The target is the ribonuclease VapC from Hyphomicrobiales.

Target sequence: MIDASALLAILLEEPEARNVRGRIASADGPFTSPLAIYETVARLVRLYGMSPQQADAIVRALLKEYGAKIVDVDDTITPHALDALDRYGRGRHPARLNFGDCFAYACARAHDAPLIYKGDDFAKTDLA

Starting antibody Fv, numbered sequentially along each chain: VH: QVQLQQPGAELVKPGASVKVSCKASGYDLDYYIAYWVKQRPGQGLEWIGRIGHDNANTNYNQKFKGKATLTVDKSSSTAYMQLSSLTSEDSAVYYCAIIPIVELRLSFYWGQGTSVTVSS VL: DIVMTQSQKFMSTSVGDRVSVTCKASQNVAQYIAWYQQKPGQSPKALIYSGSSRASGVPDRFTGSGSGTDFTLTISNVQSEDLAEYFCQQPEKGRMTFGAGTKLELK

All structures and outcomes here are computed, not measured by experiment.

## Candidate 1

Problem: Does heavy-chain Tyr35His cost any predicted binding?

Solution: Yes, predicted binding weakens. Tyr35 hydrogen-bonds to the backbone of target Tyr48, which the shorter histidine probably cannot reach. The variant has no reliable pose, so the starting design remains the current lead.

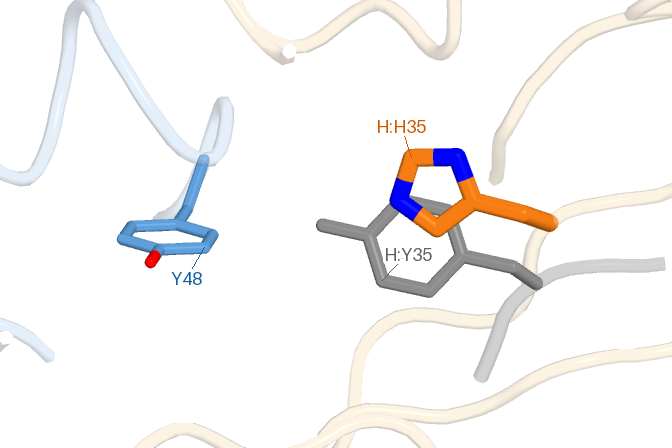
Heavy-chain Tyr35His beside target Tyr48, with the old side chain gray, the new one orange and target residues blue. Each close-up shows one of several predicted models, with close polar atoms joined by dashes; the description keeps to bonds found in a majority of the models.

## Candidate 2

Problem: Judge heavy-chain Asn55Phe: does predicted binding drop?

Solution: No, it holds roughly steady. Asn55 only grazes target Ser51 and Gln54, and phenylalanine finds no lasting partner. The mutation is not kept.

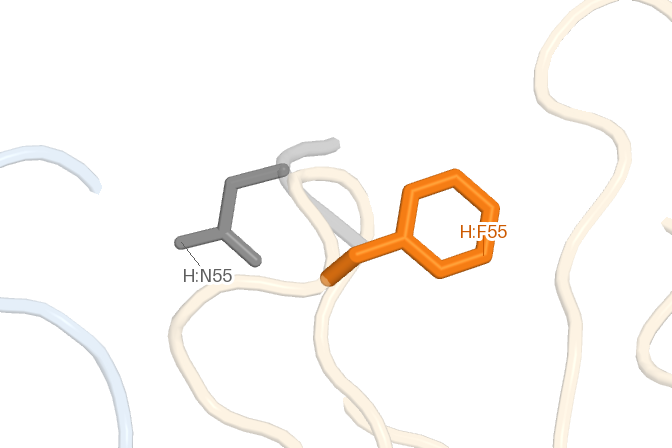
Heavy-chain Asn55Phe, with the old binder overlaid on the new pose and no target residue close enough to draw.

## Candidate 3

Problem: How is predicted binding affected by heavy-chain Gly52Asn with light-chain Lys93Asp?

Solution: Negatively. In the current lead, Gly52 brushes target Gln54, while Lys93 makes backbone-to-backbone hydrogen bonds with target Arg46 and Leu47. The variant's pose is uncertain, and neither mutation can be blamed individually.

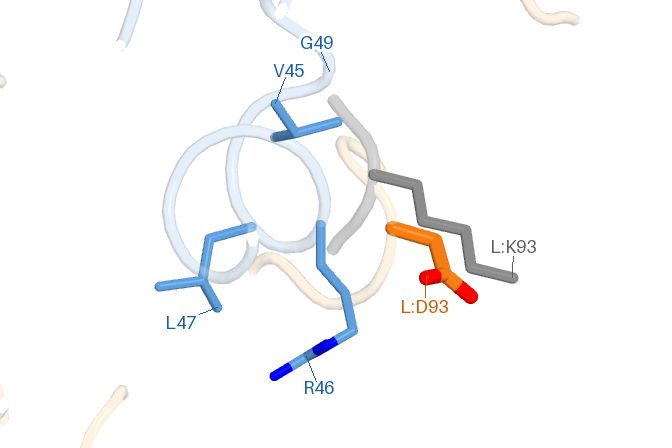
Light-chain Lys93Asp near target Val45, Arg46, Leu47 and Gly49.

## Candidate 4

Problem: How does heavy-chain Arg105Leu compare with the current lead in predicted affinity?

Solution: It falls far short. Arg105, in CDR-H3, lies against target Glu13 and forms a salt bridge with it. Leucine has no charge to offer, which plausibly explains why no dependable pose emerges.

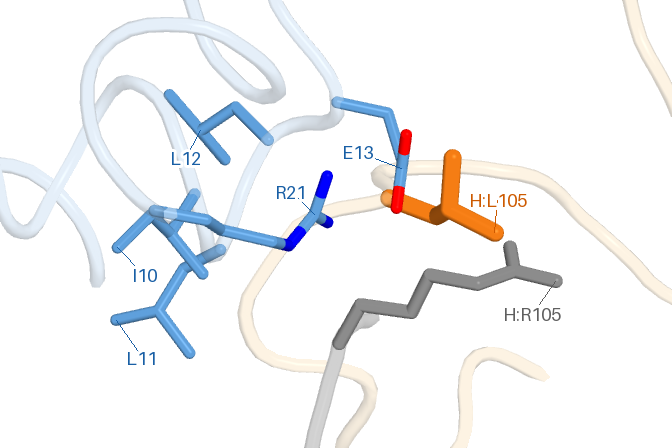
Heavy-chain Arg105Leu overlaid on the earlier pose, near target Leu12, Glu13 and Arg21.

## Candidate 5

Problem: Would heavy-chain Tyr35Ile help or hurt the modelled interaction?

Solution: Hurt, and the pose becomes uncertain. Isoleucine's side chain cannot hydrogen-bond to the backbone of target Tyr48. Together with the histidine result, this suggests that both tyrosine's reach and its hydroxyl matter.

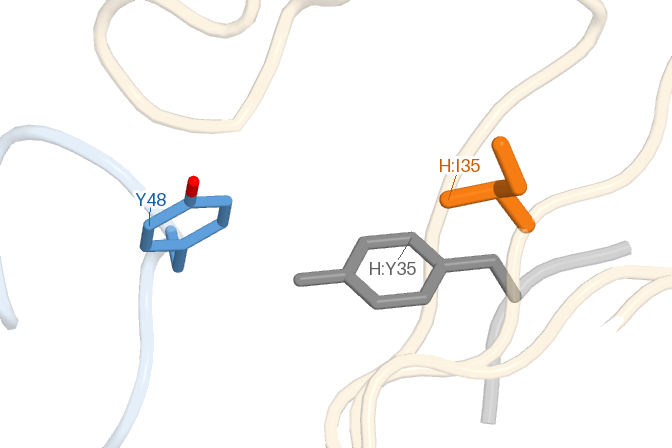
Heavy-chain Tyr35Ile beside target Tyr48.

## Candidate 6

Problem: Does heavy-chain Gly52Asn/Phe108Glu with light-chain Gly94Leu cost any predicted binding?

Solution: Yes, a great deal, and no trustworthy pose remains. In the current lead, Gly52 skims target Gln54, Phe108 rests against target Tyr48, and Gly94 bonds backbone to backbone with target Leu47. Glutamate may put charge in a hydrophobic spot, and leucine may crowd a close backbone approach, but the effects cannot be separated.

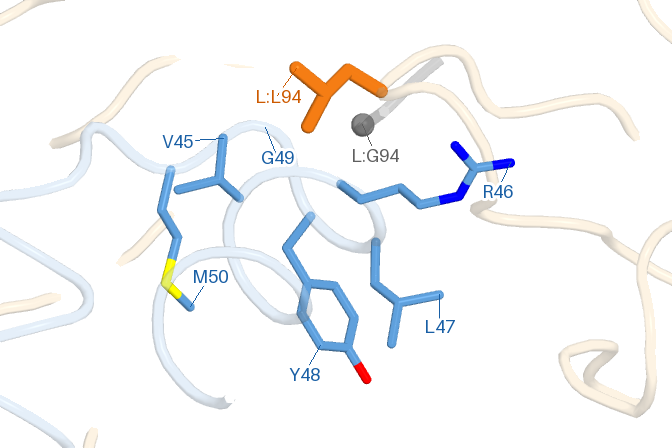
Light-chain Gly94Leu overlaid on the earlier pose, near target residues Val45 through Met50.

## Candidate 7

Problem: Judge heavy-chain Ile101Phe with light-chain Glu92Asp: does predicted binding drop?

Solution: No, it climbs. Ile101 contacts target Ile58, whereas the larger phenylalanine also reaches target Leu11, plausibly covering that hydrophobic patch better. Asp92 keeps glutamate's salt bridge to target Arg46, though with less packing.

Elsewhere, light-chain Pro91 gains contact with target Leu47, while light-chain Lys93 loses its backbone bond to that residue. Neither mutation is tested alone, and both enter the current lead.

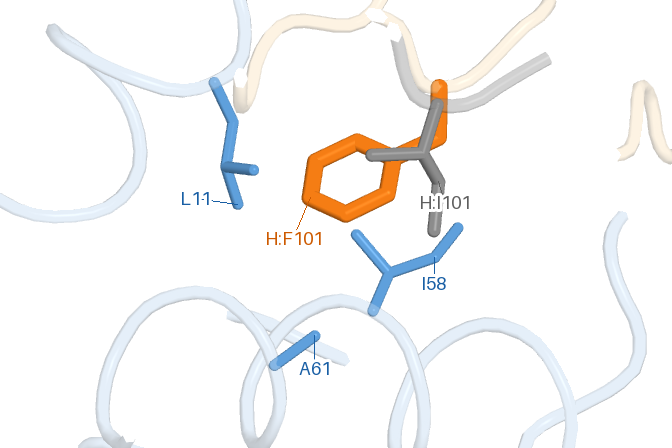
Heavy-chain Ile101Phe near target Leu11, Ile58 and Ala61.

## Candidate 8

Problem: How is predicted binding affected by light-chain Lys93Asp alone?

Solution: Positively. Lys93 bonds to the backbone of target Arg46, while Asp93 bonds to the backbones of both Arg46 and Leu47. Because these are main-chain bonds, the side chain presumably acts indirectly, perhaps by settling the loop or removing positive charge near the arginine. The mutation joins the current lead, although it was part of the weaker candidate 3.

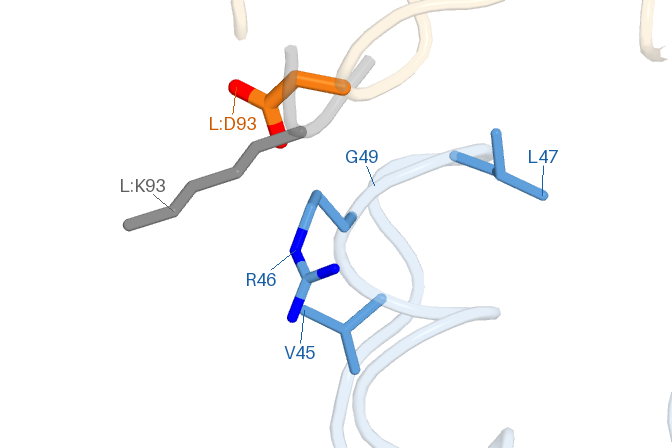
Light-chain Lys93Asp near target Val45, Arg46, Leu47 and Gly49.

## Candidate 9

Problem: How does heavy-chain Arg105Leu with light-chain Ser52Ile/Asp93Glu compare with the current lead in predicted affinity?

Solution: It falls far below, with no reliable pose. In the current lead, Ser52 just reaches target Pro15, Asp93 makes its backbone bonds, and Arg105 pairs with target Glu13 despite the like charge of target Arg21 nearby. Arg105Leu is already damaging alone, so this says little about the other mutations.

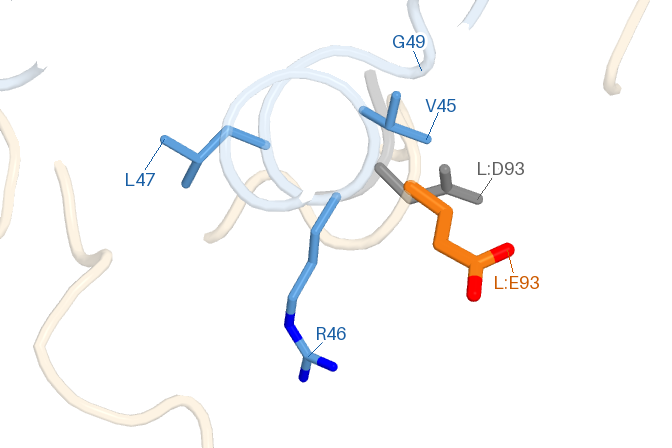
Light-chain Asp93Glu near target Val45, Arg46, Leu47 and Gly49.

## Candidate 10

Problem: Would heavy-chain Asn55Asp help or hurt the modelled interaction?

Solution: Neither, really. Both side chains only graze target Ser51. Neighboring heavy-chain Asp54 loses its hydrogen bond to that serine, with little net effect. The current lead keeps Asn55.

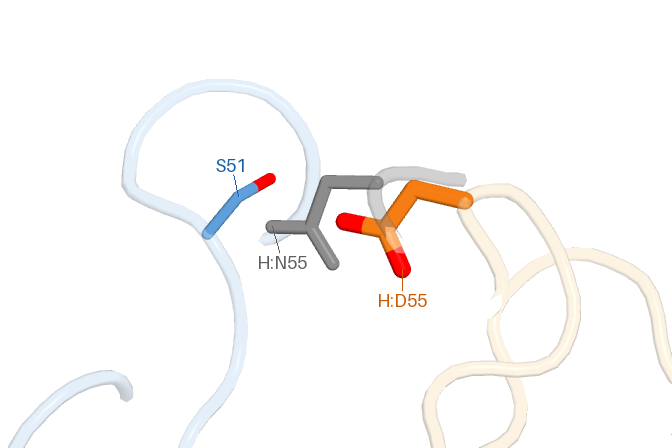
Heavy-chain Asn55Asp beside target Ser51.

## Candidate 11

Problem: Does heavy-chain Tyr35Thr/Asp54Gly with light-chain Ser50Glu cost any predicted binding?

Solution: Yes, predicted binding falls. Thr35 and Gly54 give up hydrogen bonds to the target's Tyr48 backbone and Ser51, respectively. Glu50 gains a salt bridge to target Arg43, but loses serine's bond to the target's Leu12 backbone and its contact with Glu14. The new salt bridge apparently cannot offset these losses.

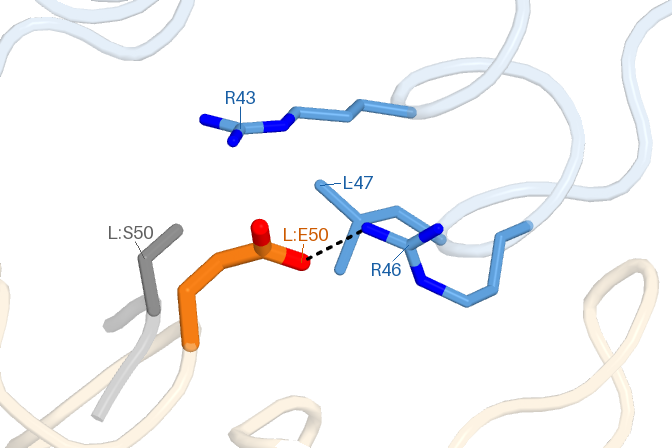
Light-chain Ser50Glu near target Arg43, Arg46 and Leu47, with the old binder overlaid on the new pose.

## Candidate 12

Problem: Judge heavy-chain Leu106Pro with light-chain Tyr49Phe/Asp92Ile: does predicted binding drop?

Solution: Yes, steeply, and the pose is unresolved. In the current lead, Leu106 nestles against target Tyr48 and Met50 and bonds backbone to backbone with target Leu11. Framework Tyr49 only skims target Glu13, as Asp92 now does target Arg46 and Leu47. Proline, which restricts the backbone and lacks an amide hydrogen, is the likeliest cause, though it is not tested alone.

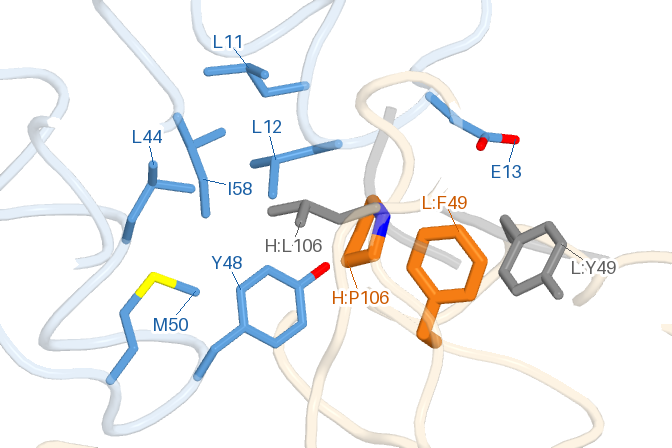
Heavy-chain Leu106Pro and light-chain Tyr49Phe near target Leu11, Glu13, Tyr48 and Met50.

## Candidate 13

Problem: How is predicted binding affected by heavy-chain Tyr31Ile/Leu104Phe?

Solution: It hardly changes. Ile31 loses most of tyrosine's contact with target Gln54, while heavy-chain Tyr32 picks up contacts with target Gln54 and Ile58. Phe104 keeps leucine's contacts with target Leu62 and Glu65 and adds Ala61. Gains and losses may cancel, and neither mutation is kept.

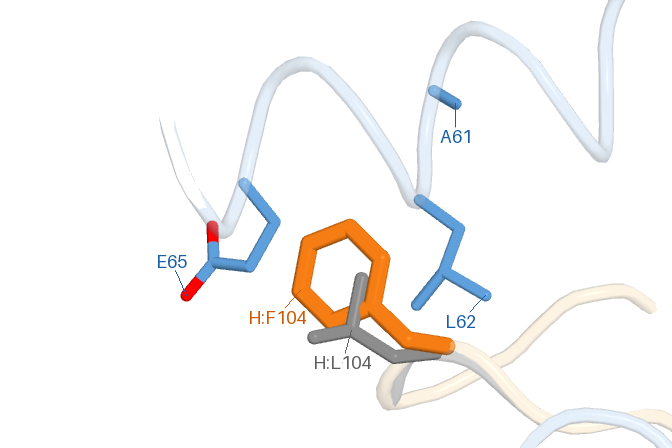
Heavy-chain Leu104Phe near target Ala61, Leu62 and Glu65.

## Candidate 14

Problem: How does heavy-chain Gly52Asn/Pro100Phe/Val102Ser compare with the current lead in predicted affinity?

Solution: It comes out ahead. Asn52 hydrogen-bonds to target Gln54, where glycine has no lasting contact, and heavy-chain Asp54 switches its bond from target Ser51 to Gln54. Heavy-chain Ile33 and Ile99 gain contacts with target Gly49 and Met50, respectively.

Positions 100 and 102 have no steady target contact before or after, but might reshape CDR-H3. Gly52Asn also appears in two weaker candidates, so credit belongs to the combination, which becomes the current lead.

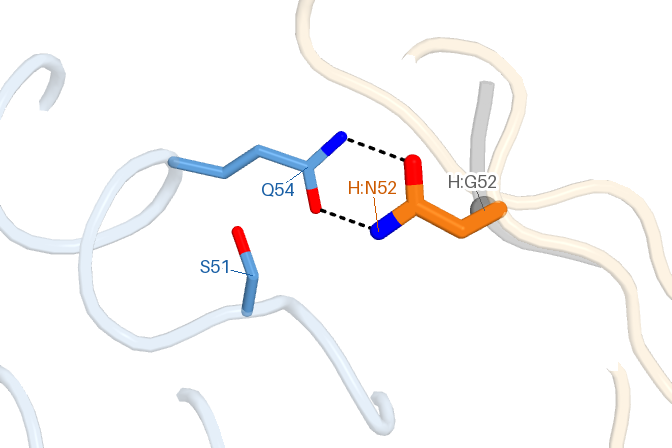
Heavy-chain Gly52Asn near target Ser51 and Gln54.

## Candidate 15

Problem: Would heavy-chain Asp54Glu/Glu103Thr with light-chain Tyr32Gln help or hurt the modelled interaction?

Solution: Hurt, badly. Glu54 still touches target Gln54 but loses aspartate's hydrogen bond. Gln32 contacts target Leu47, giving up tyrosine's packing against target Arg43 and Arg46, whose side chains suit an aromatic ring. Position 103 has no steady contact either way. Heavy-chain Ile99 and Leu106 also lose target Met50, and no single mutation can be blamed.

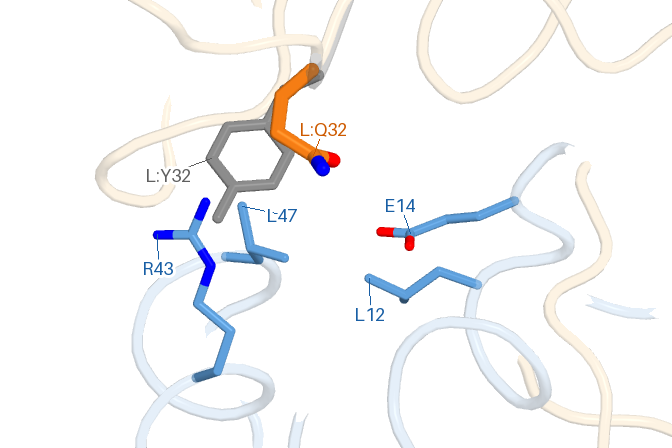
Light-chain Tyr32Gln near target Leu12, Glu14, Arg43 and Leu47, with the old binder overlaid on the new pose.

## What the predictions favor

Candidate 14 is best overall, with a confidently modelled interface and far better predicted binding than the start. It carries heavy-chain Gly52Asn/Pro100Phe/Ile101Phe/Val102Ser and light-chain Glu92Asp/Lys93Asp.

Final sequence: VH: QVQLQQPGAELVKPGASVKVSCKASGYDLDYYIAYWVKQRPGQGLEWIGRINHDNANTNYNQKFKGKATLTVDKSSSTAYMQLSSLTSEDSAVYYCAIIFFSELRLSFYWGQGTSVTVSS VL: DIVMTQSQKFMSTSVGDRVSVTCKASQNVAQYIAWYQQKPGQSPKALIYSGSSRASGVPDRFTGSGSGTDFTLTISNVQSEDLAEYFCQQPDDGRMTFGAGTKLELK

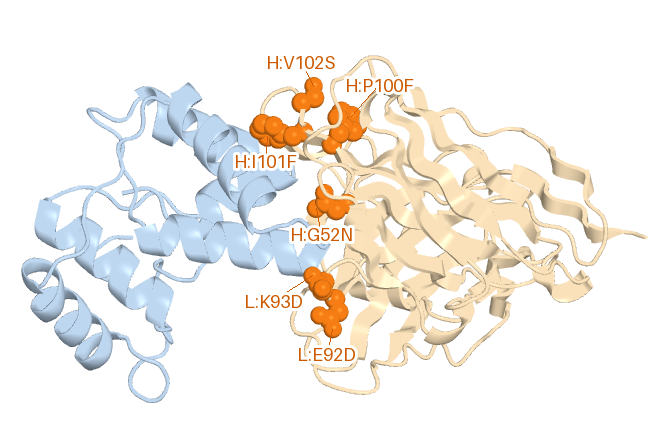
The final complex, with the target pale blue, the binder pale orange and side chains that differ from the start as orange spheres.

The predictions favor hydrophobic heavy-chain residues over the target's nonpolar surface: Phe101 on Leu11, Ile58 and Ala61, Leu104 on Leu62, Leu106 on Leu44 and Met50, and Ile99 on Tyr48 and Met50.

Around these, the best-supported polar choices are heavy-chain Arg105 for target Glu13, heavy-chain Tyr35 for the target's Tyr48 backbone, and light-chain Asp93 beside target Arg46. The best design also offers heavy-chain Asn52 and Asp54 to target Gln54, light-chain Tyr32 to target Arg43 and Arg46, and light-chain Tyr49 to target Leu12 and Glu14. Heavy-chain position 55 appears tolerant.

The predictions argue against shortening heavy-chain Tyr35 or removing the charge of heavy-chain Arg105. On evidence from combined mutations only, they also disfavor proline at heavy-chain 106, charge at heavy-chain 108, bulk at light-chain 94 and losing the ring at light-chain 32.